# Minibinder design review: a bacterial cupin domain-containing protein

The target is a cupin domain-containing protein from bacteria.

Target sequence: MHDRLTPAAALAALEKVDTPFVKVFQHGSLEVEIYRPIGVDRQTPHRRDELYAVVAGRGQFFCGGERRPFEPGEVLFVPAGAEHRFEDFSEDFCTWVFFYGPDGGEAG

Starting minibinder sequence: SLRQRLKKRMLRYVTRYAKKHPDDPILQALFREFLGYYRRIEALGPGDVVAEDYLFKKLYAVYKAFARELSKREPGR

Backbone model:
Amino acid sequence: MHDRLTPAAALAALEKVDTPFVKVFQHGSLEVEIYRPIGVDRQTPHRRDELYAVVAGRGQFFCGGERRPFEPGEVLFVPAGAEHRFEDFSEDFCTWVFFYGPDGGEAG
Amino acid sequence: SLRQRLKKRMLRYVTRYAKKHPDDPILQALFREFLGYYRRIEALGPGDVVAEDYLFKKLYAVYKAFARELSKREPGR
């Protein structure tokens, strides 16, 4: 048997901490969070490659100088070191976050 | 409701970071303004949905201003 992650359980865990994110799974280099920024996405570039999997909400995603709309069900890739942020997102926005691989990301 | 949960989380956030910057006049002013709108929402009676929507949008805007100013003092995640 194996574990599964659900938005409901992850958001319940998020309610118990003071940060807009909480790690809910880790295996090897893989770390999985649920992320619900409120109003302003206060991020700095991360050292590892990253995927978002949008659970709810809509808005704009800024990455590497480009800004594009996003919606639920999209998977967004952010290479290590890239400037990125969610902008103008709806009140219900939340997303899975997957960090993986080495510092500095995979060789390109 | 989602807005009730957001309001409470915003309050915890601004309280925490205003406390970390007690001598910062800009963050303190925004915190006081936030508390002003928060108290007005809490004082509403049942069925004041138009007033609640207006006040929540004001609260949310002040929260965003606070978060943006905080970014000038501390790095984000």

All structures and changes in binding described here are predicted by computation, and none is measured.

## Helix 1 beside target Ile38 and Glu91

Relative to the starting design, the binder mutation Leu6Tyr weakens the predicted association with the target. Leu6, in helix 1, rests against target Ile38 and Glu91, and tyrosine keeps those partners. Nearby, binder Arg9 loses its hydrogen bonds to the backbone of target Leu14 and Val17 and bonds to the backbone of target Arg36, bringing like charges close together. Binder Leu2 also leaves target Asp92. The larger ring may fit only by displacing its neighbors.

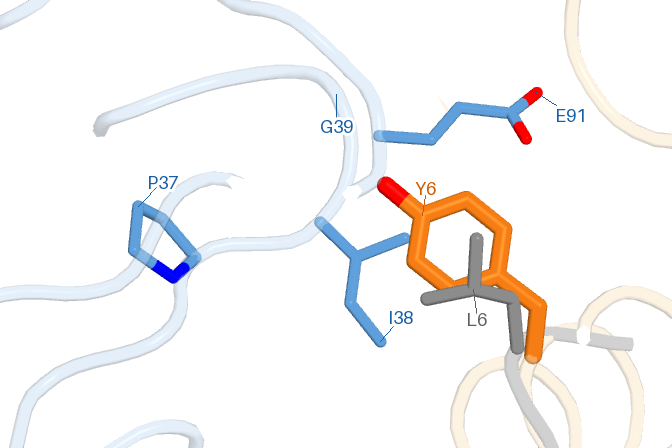
Leu6Tyr beside target Pro37, Ile38, Gly39 and Glu91, with the old side chain in gray, the new one in orange and target residues in blue. Only one of the repeated predictions is pictured each time, with dashes for its possible hydrogen bonds; the text goes by what most predictions agree on, which may be fewer bonds.

For the Leu6Lys mutant, the computed verdict is an impaired binder. It cannot be placed reliably on the target, so its contacts are unknown. Lysine could in principle pair with target Glu91, but the result suggests that leucine's nonpolar contact with target Ile38 is worth more.

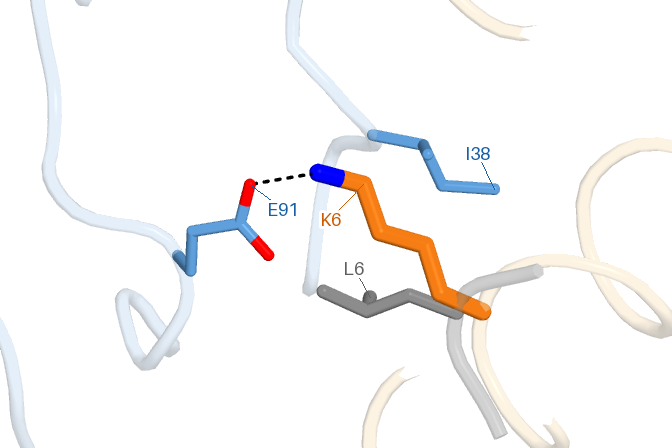
Leu6Lys with target Ile38 and Glu91.

## Helix 3 along target Gly39 to Arg42

Phe56Leu + Lys64Glu is predicted to be strongly unfavorable for binding. In the starting design, Phe56 only grazes target Glu91, while Lys64 lies across target Gly39 and Val40. The mutant has no dependable bound model. Glutamate shortens the side chain and reverses its charge, which could spoil that packing, but the effects of the two mutations cannot be separated.

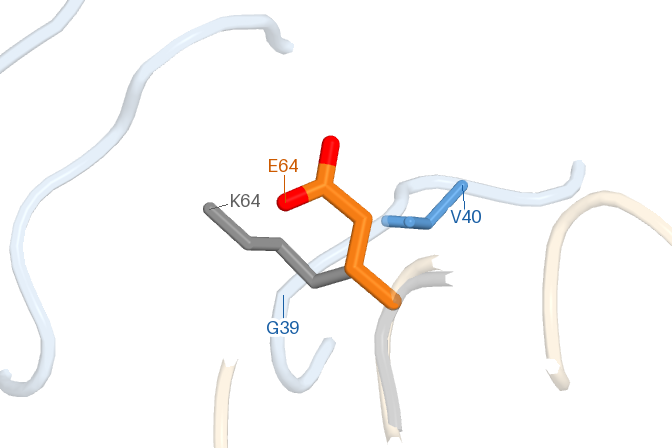
Lys64Glu near target Gly39 and Val40, with the mutant overlaid on the earlier design's pose.

With Lys64Tyr alone, predicted binding weakens sharply, and again no clear bound arrangement emerges. Position 64 is therefore sensitive in its own right. Lysine's flexible hydrocarbon stem probably follows the surface of target Gly39 and Val40 in a way that a rigid ring cannot, although the lost positive charge may also matter.

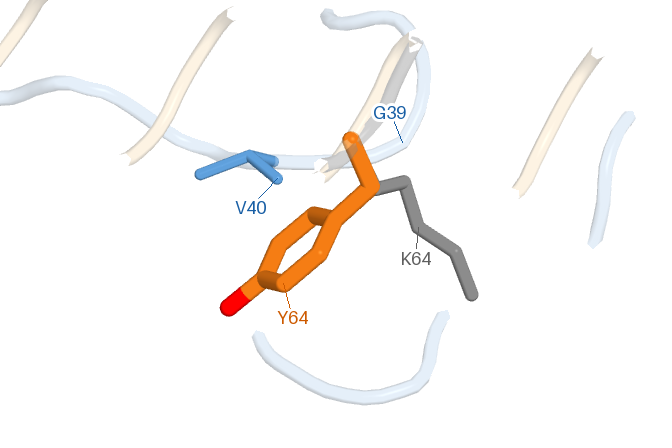
Lys64Tyr overlaid on the earlier design's pose, beside target Gly39 and Val40.

Compared with the best design so far, still the starting sequence, Ala67Tyr greatly weakens the modelled association. The methyl group of Ala67 sits directly against target Val40. The mutant's placement is too uncertain to inspect, but a reasonable inference is that helix 3 runs too close to the target here to admit an aromatic ring.

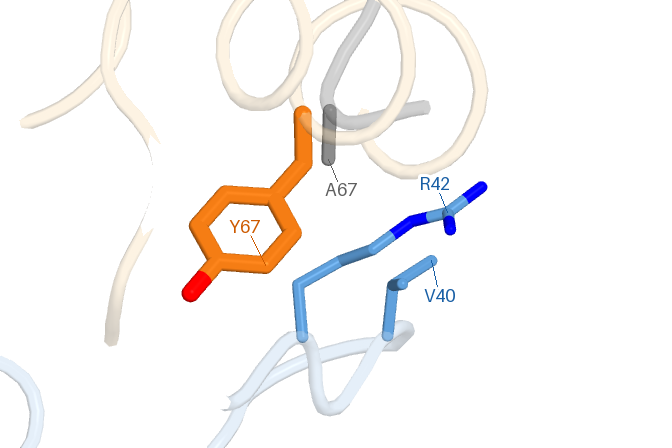
Ala67Tyr with target Val40 and Arg42.

The prediction for Phe56Tyr + Leu70Lys is a severely impaired binder, with no trustworthy complex. Phe56 starts with only a marginal contact to target Glu91, whereas Leu70 leans on target Arg42. Lysine would put a positive charge beside that arginine, so repulsion is plausible, though the added hydroxyl at position 56 may contribute.

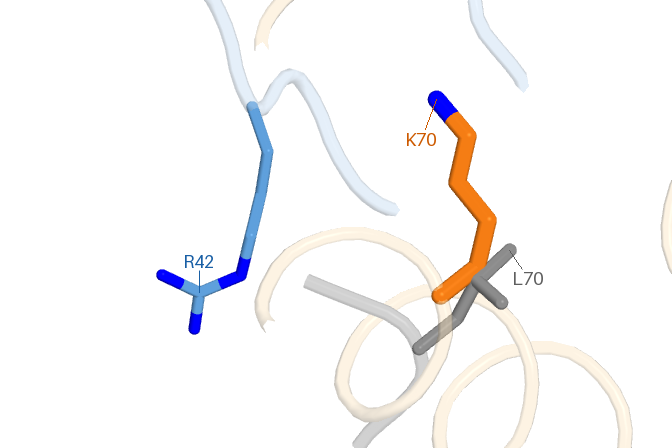
Leu70Lys next to target Arg42.

## The C-terminal loop and the surroundings of target Arg42

Pro75Glu has an unfavorable effect on computed binding. Pro75, in the binder's terminal loop, hydrogen bonds to target Arg42 through its backbone. Glutamate keeps that bond and adds contact with target Thr44, so the contacts do not explain the decline. One possibility is that proline's rigidity helps hold the loop in shape.

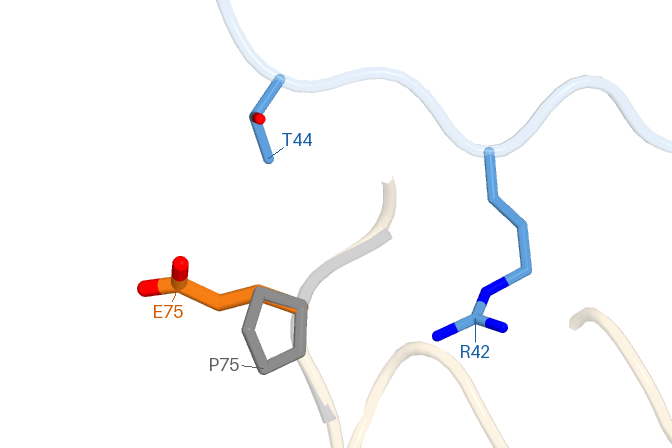
Pro75Glu with target Arg42 and Thr44.

With Tyr63Ala + Arg77Ala, expected binding falls steeply, and the binder has no well-defined position. In the starting design, Tyr63 covers target Ile38. Binder Arg77 lies against target Phe21, Tyr35 and Gln43, forms a salt bridge with target Glu33, and bonds through its backbone to target Arg42 and Thr44. Alanine removes most of each side chain, and either loss could be responsible.

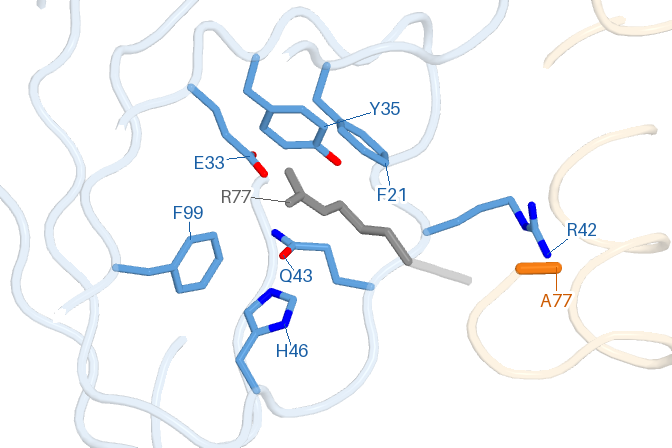
Arg77Ala overlaid on the earlier design's pose, among target Phe21, Glu33, Tyr35, Arg42, Gln43, His46 and Phe99.

Against the best design so far, Ala67Trp + Gly76Tyr makes the predicted association much weaker. Large rings replace a methyl group facing target Val40 and a glycine that brushes target Arg42 and Thr44, and no reliable complex results. Crowding at position 67 would agree with Ala67Tyr, which leaves the separate cost of Gly76Tyr unknown.

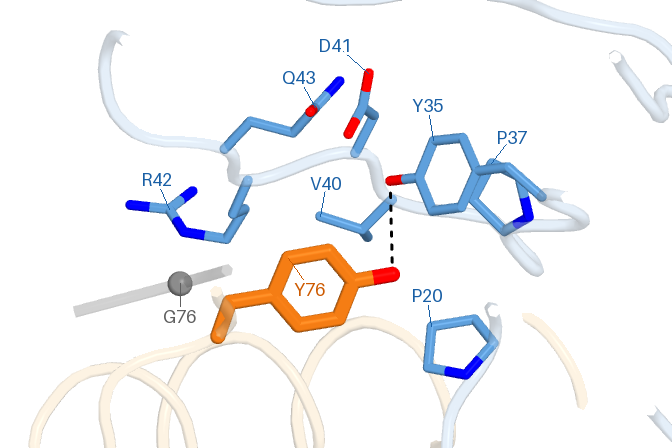
Gly76Tyr with target Pro20, Tyr35, Pro37, Val40, Asp41, Arg42 and Gln43.

Tyr13Phe + Arg77Ala is computed to be a far poorer binder, also without a settled placement. Phenylalanine lacks the hydroxyl through which binder Tyr13 bonds to target Arg42, and alanine cannot make the salt bridge to target Glu33. Both mutants containing Arg77Ala fare badly, which points toward that arginine, although neither isolates it.

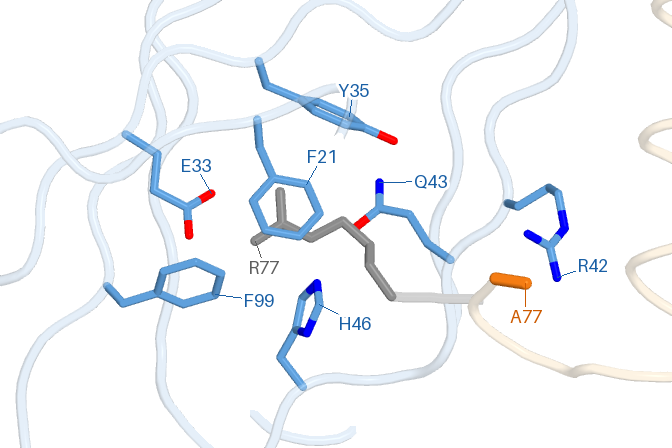
Arg77Ala from this mutant, set on the earlier design's pose near target Phe21, Glu33, Tyr35 and Arg42.

## Helices 1 and 3 facing target Asp18, Ile38 and Val40

Arg16Leu + Ala67Arg is unfavorable for predicted binding. Leu16 settles against target Asp18, which Arg16 hardly reached, and Arg67 stays in contact with target Val40. However, binder Tyr13, Leu70 and Glu74 all lose their interactions with target Arg42, while binder Ser71 gains packing there. The long, positive side chain at position 67 may disturb that arginine, but Arg16Leu could share the blame.

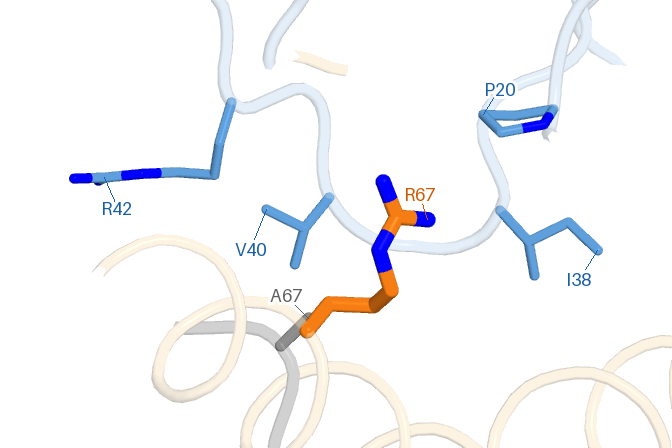
Ala67Arg with target Pro20, Ile38, Val40 and Arg42.

With Leu6Phe, modelled binding weakens. The ring still meets target Ile38 and Glu91, but binder Arg3 loses its salt bridge to that glutamate and binder Leu2 leaves target Asp92. Binder Arg9 again gives up its bond to target Leu14 and approaches the positive target Arg36. The resemblance to Leu6Tyr suggests that ring bulk is the difficulty, with or without a hydroxyl.

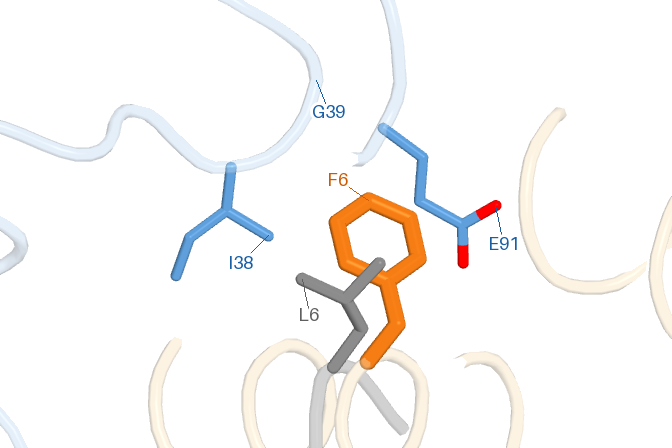
Leu6Phe beside target Ile38, Gly39 and Glu91.

Relative to the best design so far, Tyr63His strengthens the predicted association and is carried forward. Like tyrosine, histidine rests on target Ile38, but it also hydrogen bonds to that residue's backbone. The smaller ring appears to bring a nitrogen within reach of the main chain while preserving the packing, a likely source of the gain.

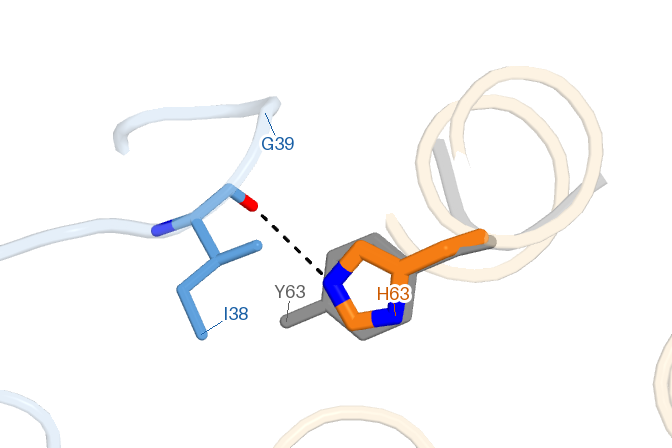
Tyr63His with target Ile38 and Gly39.

Adding Tyr17Phe + Glu52Phe gives a computed verdict of improved binder, and both mutations are kept alongside His63. Neither original residue contacts the target steadily. Phe17 only skims target Arg42, and Phe52 makes no lasting contact, so direct interactions do little to explain the gain. Elsewhere, binder Arg9 gains packing with target Leu14 and binder Ala67 with target Arg42. In the binder's loop, Gly76 takes over from Pro75 in bonding to target Arg42, and Arg77 loses its backbone pairing with target Arg42 and Thr44. Neither mutation can be credited alone.

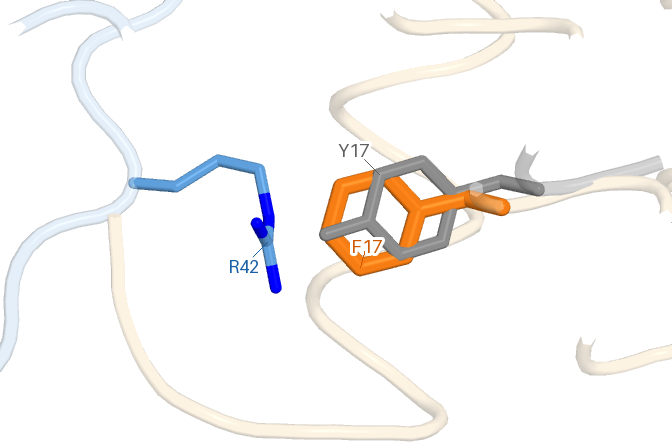
Tyr17Phe near target Arg42.

## The loop's terminal residues

On this updated design, Leu6Tyr + Arg77Glu is predicted to be highly unfavorable, and no convincing complex is found. Glutamate would face target Glu33 with a like charge where Arg77 makes a salt bridge, and would offer less surface to target Phe21 and Tyr35. Leu6Tyr, beside target Ile38, was already harmful alone, so both may contribute.

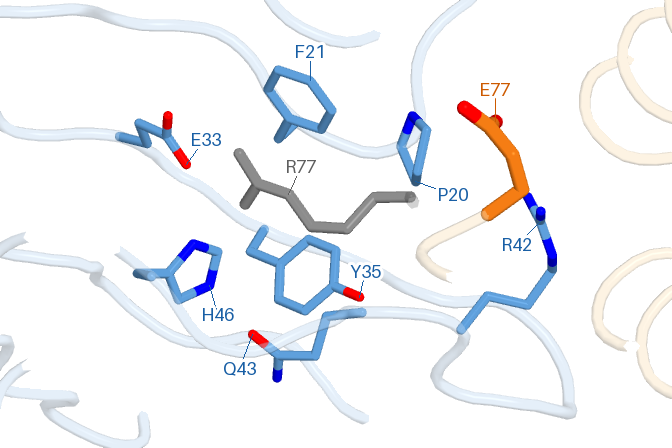
Arg77Glu overlaid on the earlier design's pose, with target Pro20, Phe21, Glu33, Tyr35, Arg42, Gln43 and His46.

With Gly76Asp, computed binding declines. Glycine bonds to target Arg42 through its backbone. Aspartate also makes a backbone bond there, adds a salt bridge, and touches target Pro20. In exchange, binder Ala67 and Ser71 lose their hold on target Arg42, and binder Arg77 leaves target Tyr35 while gaining contact with target Thr44 and His46. The new charge pair apparently does not repay this rearrangement.

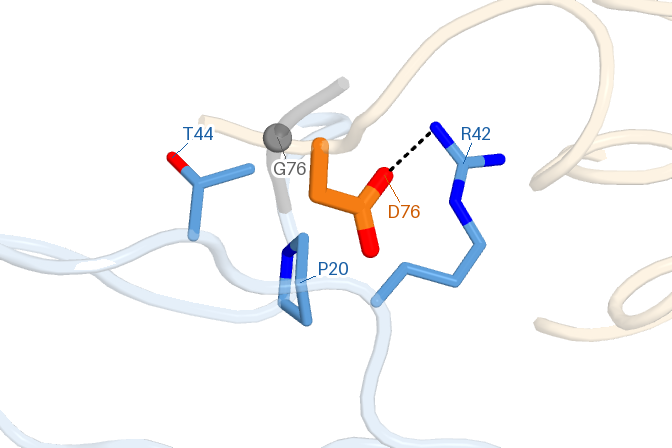
Gly76Asp with target Pro20, Arg42 and Thr44.

## The helix flanks and the target segment from Leu14 to Thr19

Compared with the best design so far, Phe17Asp + Phe56Ile greatly weakens the expected association. The phenylalanines have only glancing contacts, with target Arg42 and Glu91 respectively, and their replacements have no steady ones. Binder Tyr13 loses its hydrogen bond to target Arg42 and lies against target Asp18 and Thr19, while binder Tyr60 loses its bond to the backbone of target Gly39. One or both rings may help position the residues that face the target.

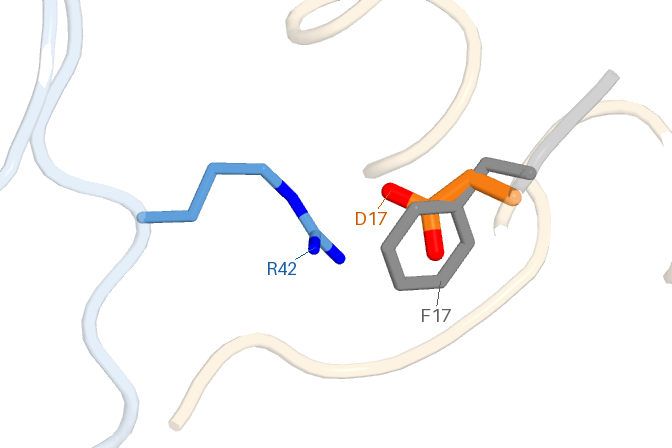
Phe17Asp near target Arg42.

For Tyr54Arg + Leu70Val, the modelled verdict is a badly impaired binder. It sits differently on the target, and the shorter Val70 lacks the contact that Leu70 makes with target Arg42. Position 54 has no steady target contact before or after. Lost packing at position 70 would fit the earlier mutant containing Leu70Lys, but an indirect effect of Arg54 remains possible.

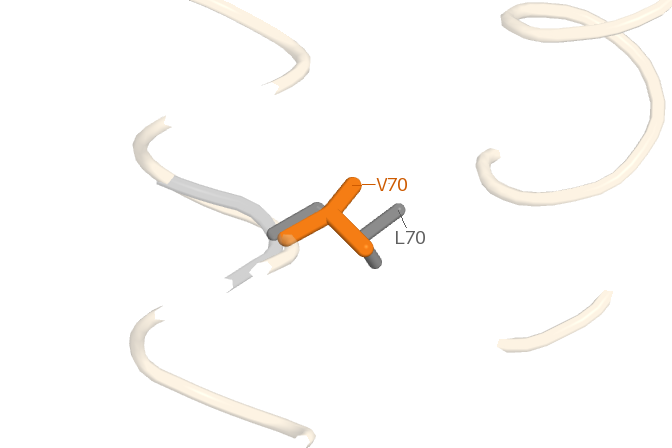
Leu70Val with the old binder overlaid on the new pose, where no target residue is near enough to be drawn.

Arg9Lys + Tyr54Val is favorable for predicted binding, and both mutations are retained. Lys9 preserves arginine's hydrogen bonds to the backbone of target Leu14, Val17 and Thr19, and touches target Ile38 as well as Leu14. Binder Arg77 regains backbone pairing with target Arg42 but loses contact with target Gln43. Lysine's compact charged tip may suit the cluster of backbone carbonyls. Val54 makes no steady target contact but could act through the binder's fold, so the gain belongs to the pair.

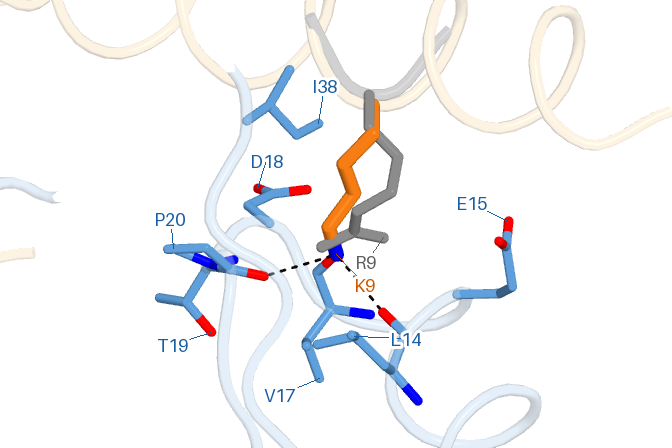
Arg9Lys among target Leu14, Glu15, Val17, Asp18, Thr19, Pro20 and Ile38.

## The whole interface

The best design overall carries Arg9Lys + Tyr17Phe + Glu52Phe + Tyr54Val + Tyr63His. It is predicted to bind far better than the starting design, and its interface is modelled with confidence.

Final sequence: SLRQRLKKKMLRYVTRFAKKHPDDPILQALFREFLGYYRRIEALGPGDVVAFDVLFKKLYAVHKAFARELSKREPGR

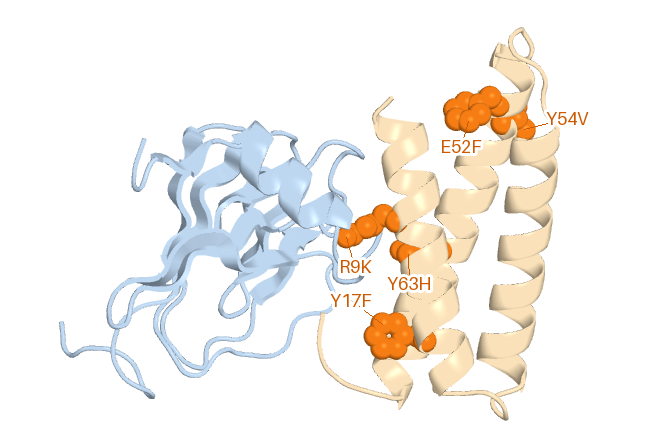
The final complex, with the target in pale blue, the binder in pale orange and side chains that differ from the start as orange spheres.

On helix 1, the predictions favor leucine at position 6 against target Ile38, and a positive hydrogen bond donor at position 9 for the backbone of target Leu14, Val17 and Thr19. The best design uses lysine there. Its Arg3, Arg5 and Arg12 pair with target Glu91, Glu15 and Asp18 respectively, although those binder positions are untested.

On helix 3, they favor histidine at 63 to combine packing with a backbone bond at target Ile38, lysine at 64 along target Gly39 and Val40, and a small residue at 67. Target Arg42 is held by binder Tyr13, Ala67, Leu70, Ser71 and the loop backbone, an arrangement that appears worth preserving. In the binder's loop, they favor Pro75 and Gly76. Paired mutations also support arginine at 77, which reaches target Phe21, Glu33 and Tyr35, and more tentatively phenylalanine at 17, 52 and 56 and valine at 54.

The predictions argue against aromatic rings or lysine at position 6, tyrosine at 64 and bulk at 67. With less certainty, they also disfavor glutamate at 64, aspartate at 17, and replacing binder Leu70 or Arg77. An added contact, even a salt bridge, can come with weaker predicted binding when it displaces the interactions around it.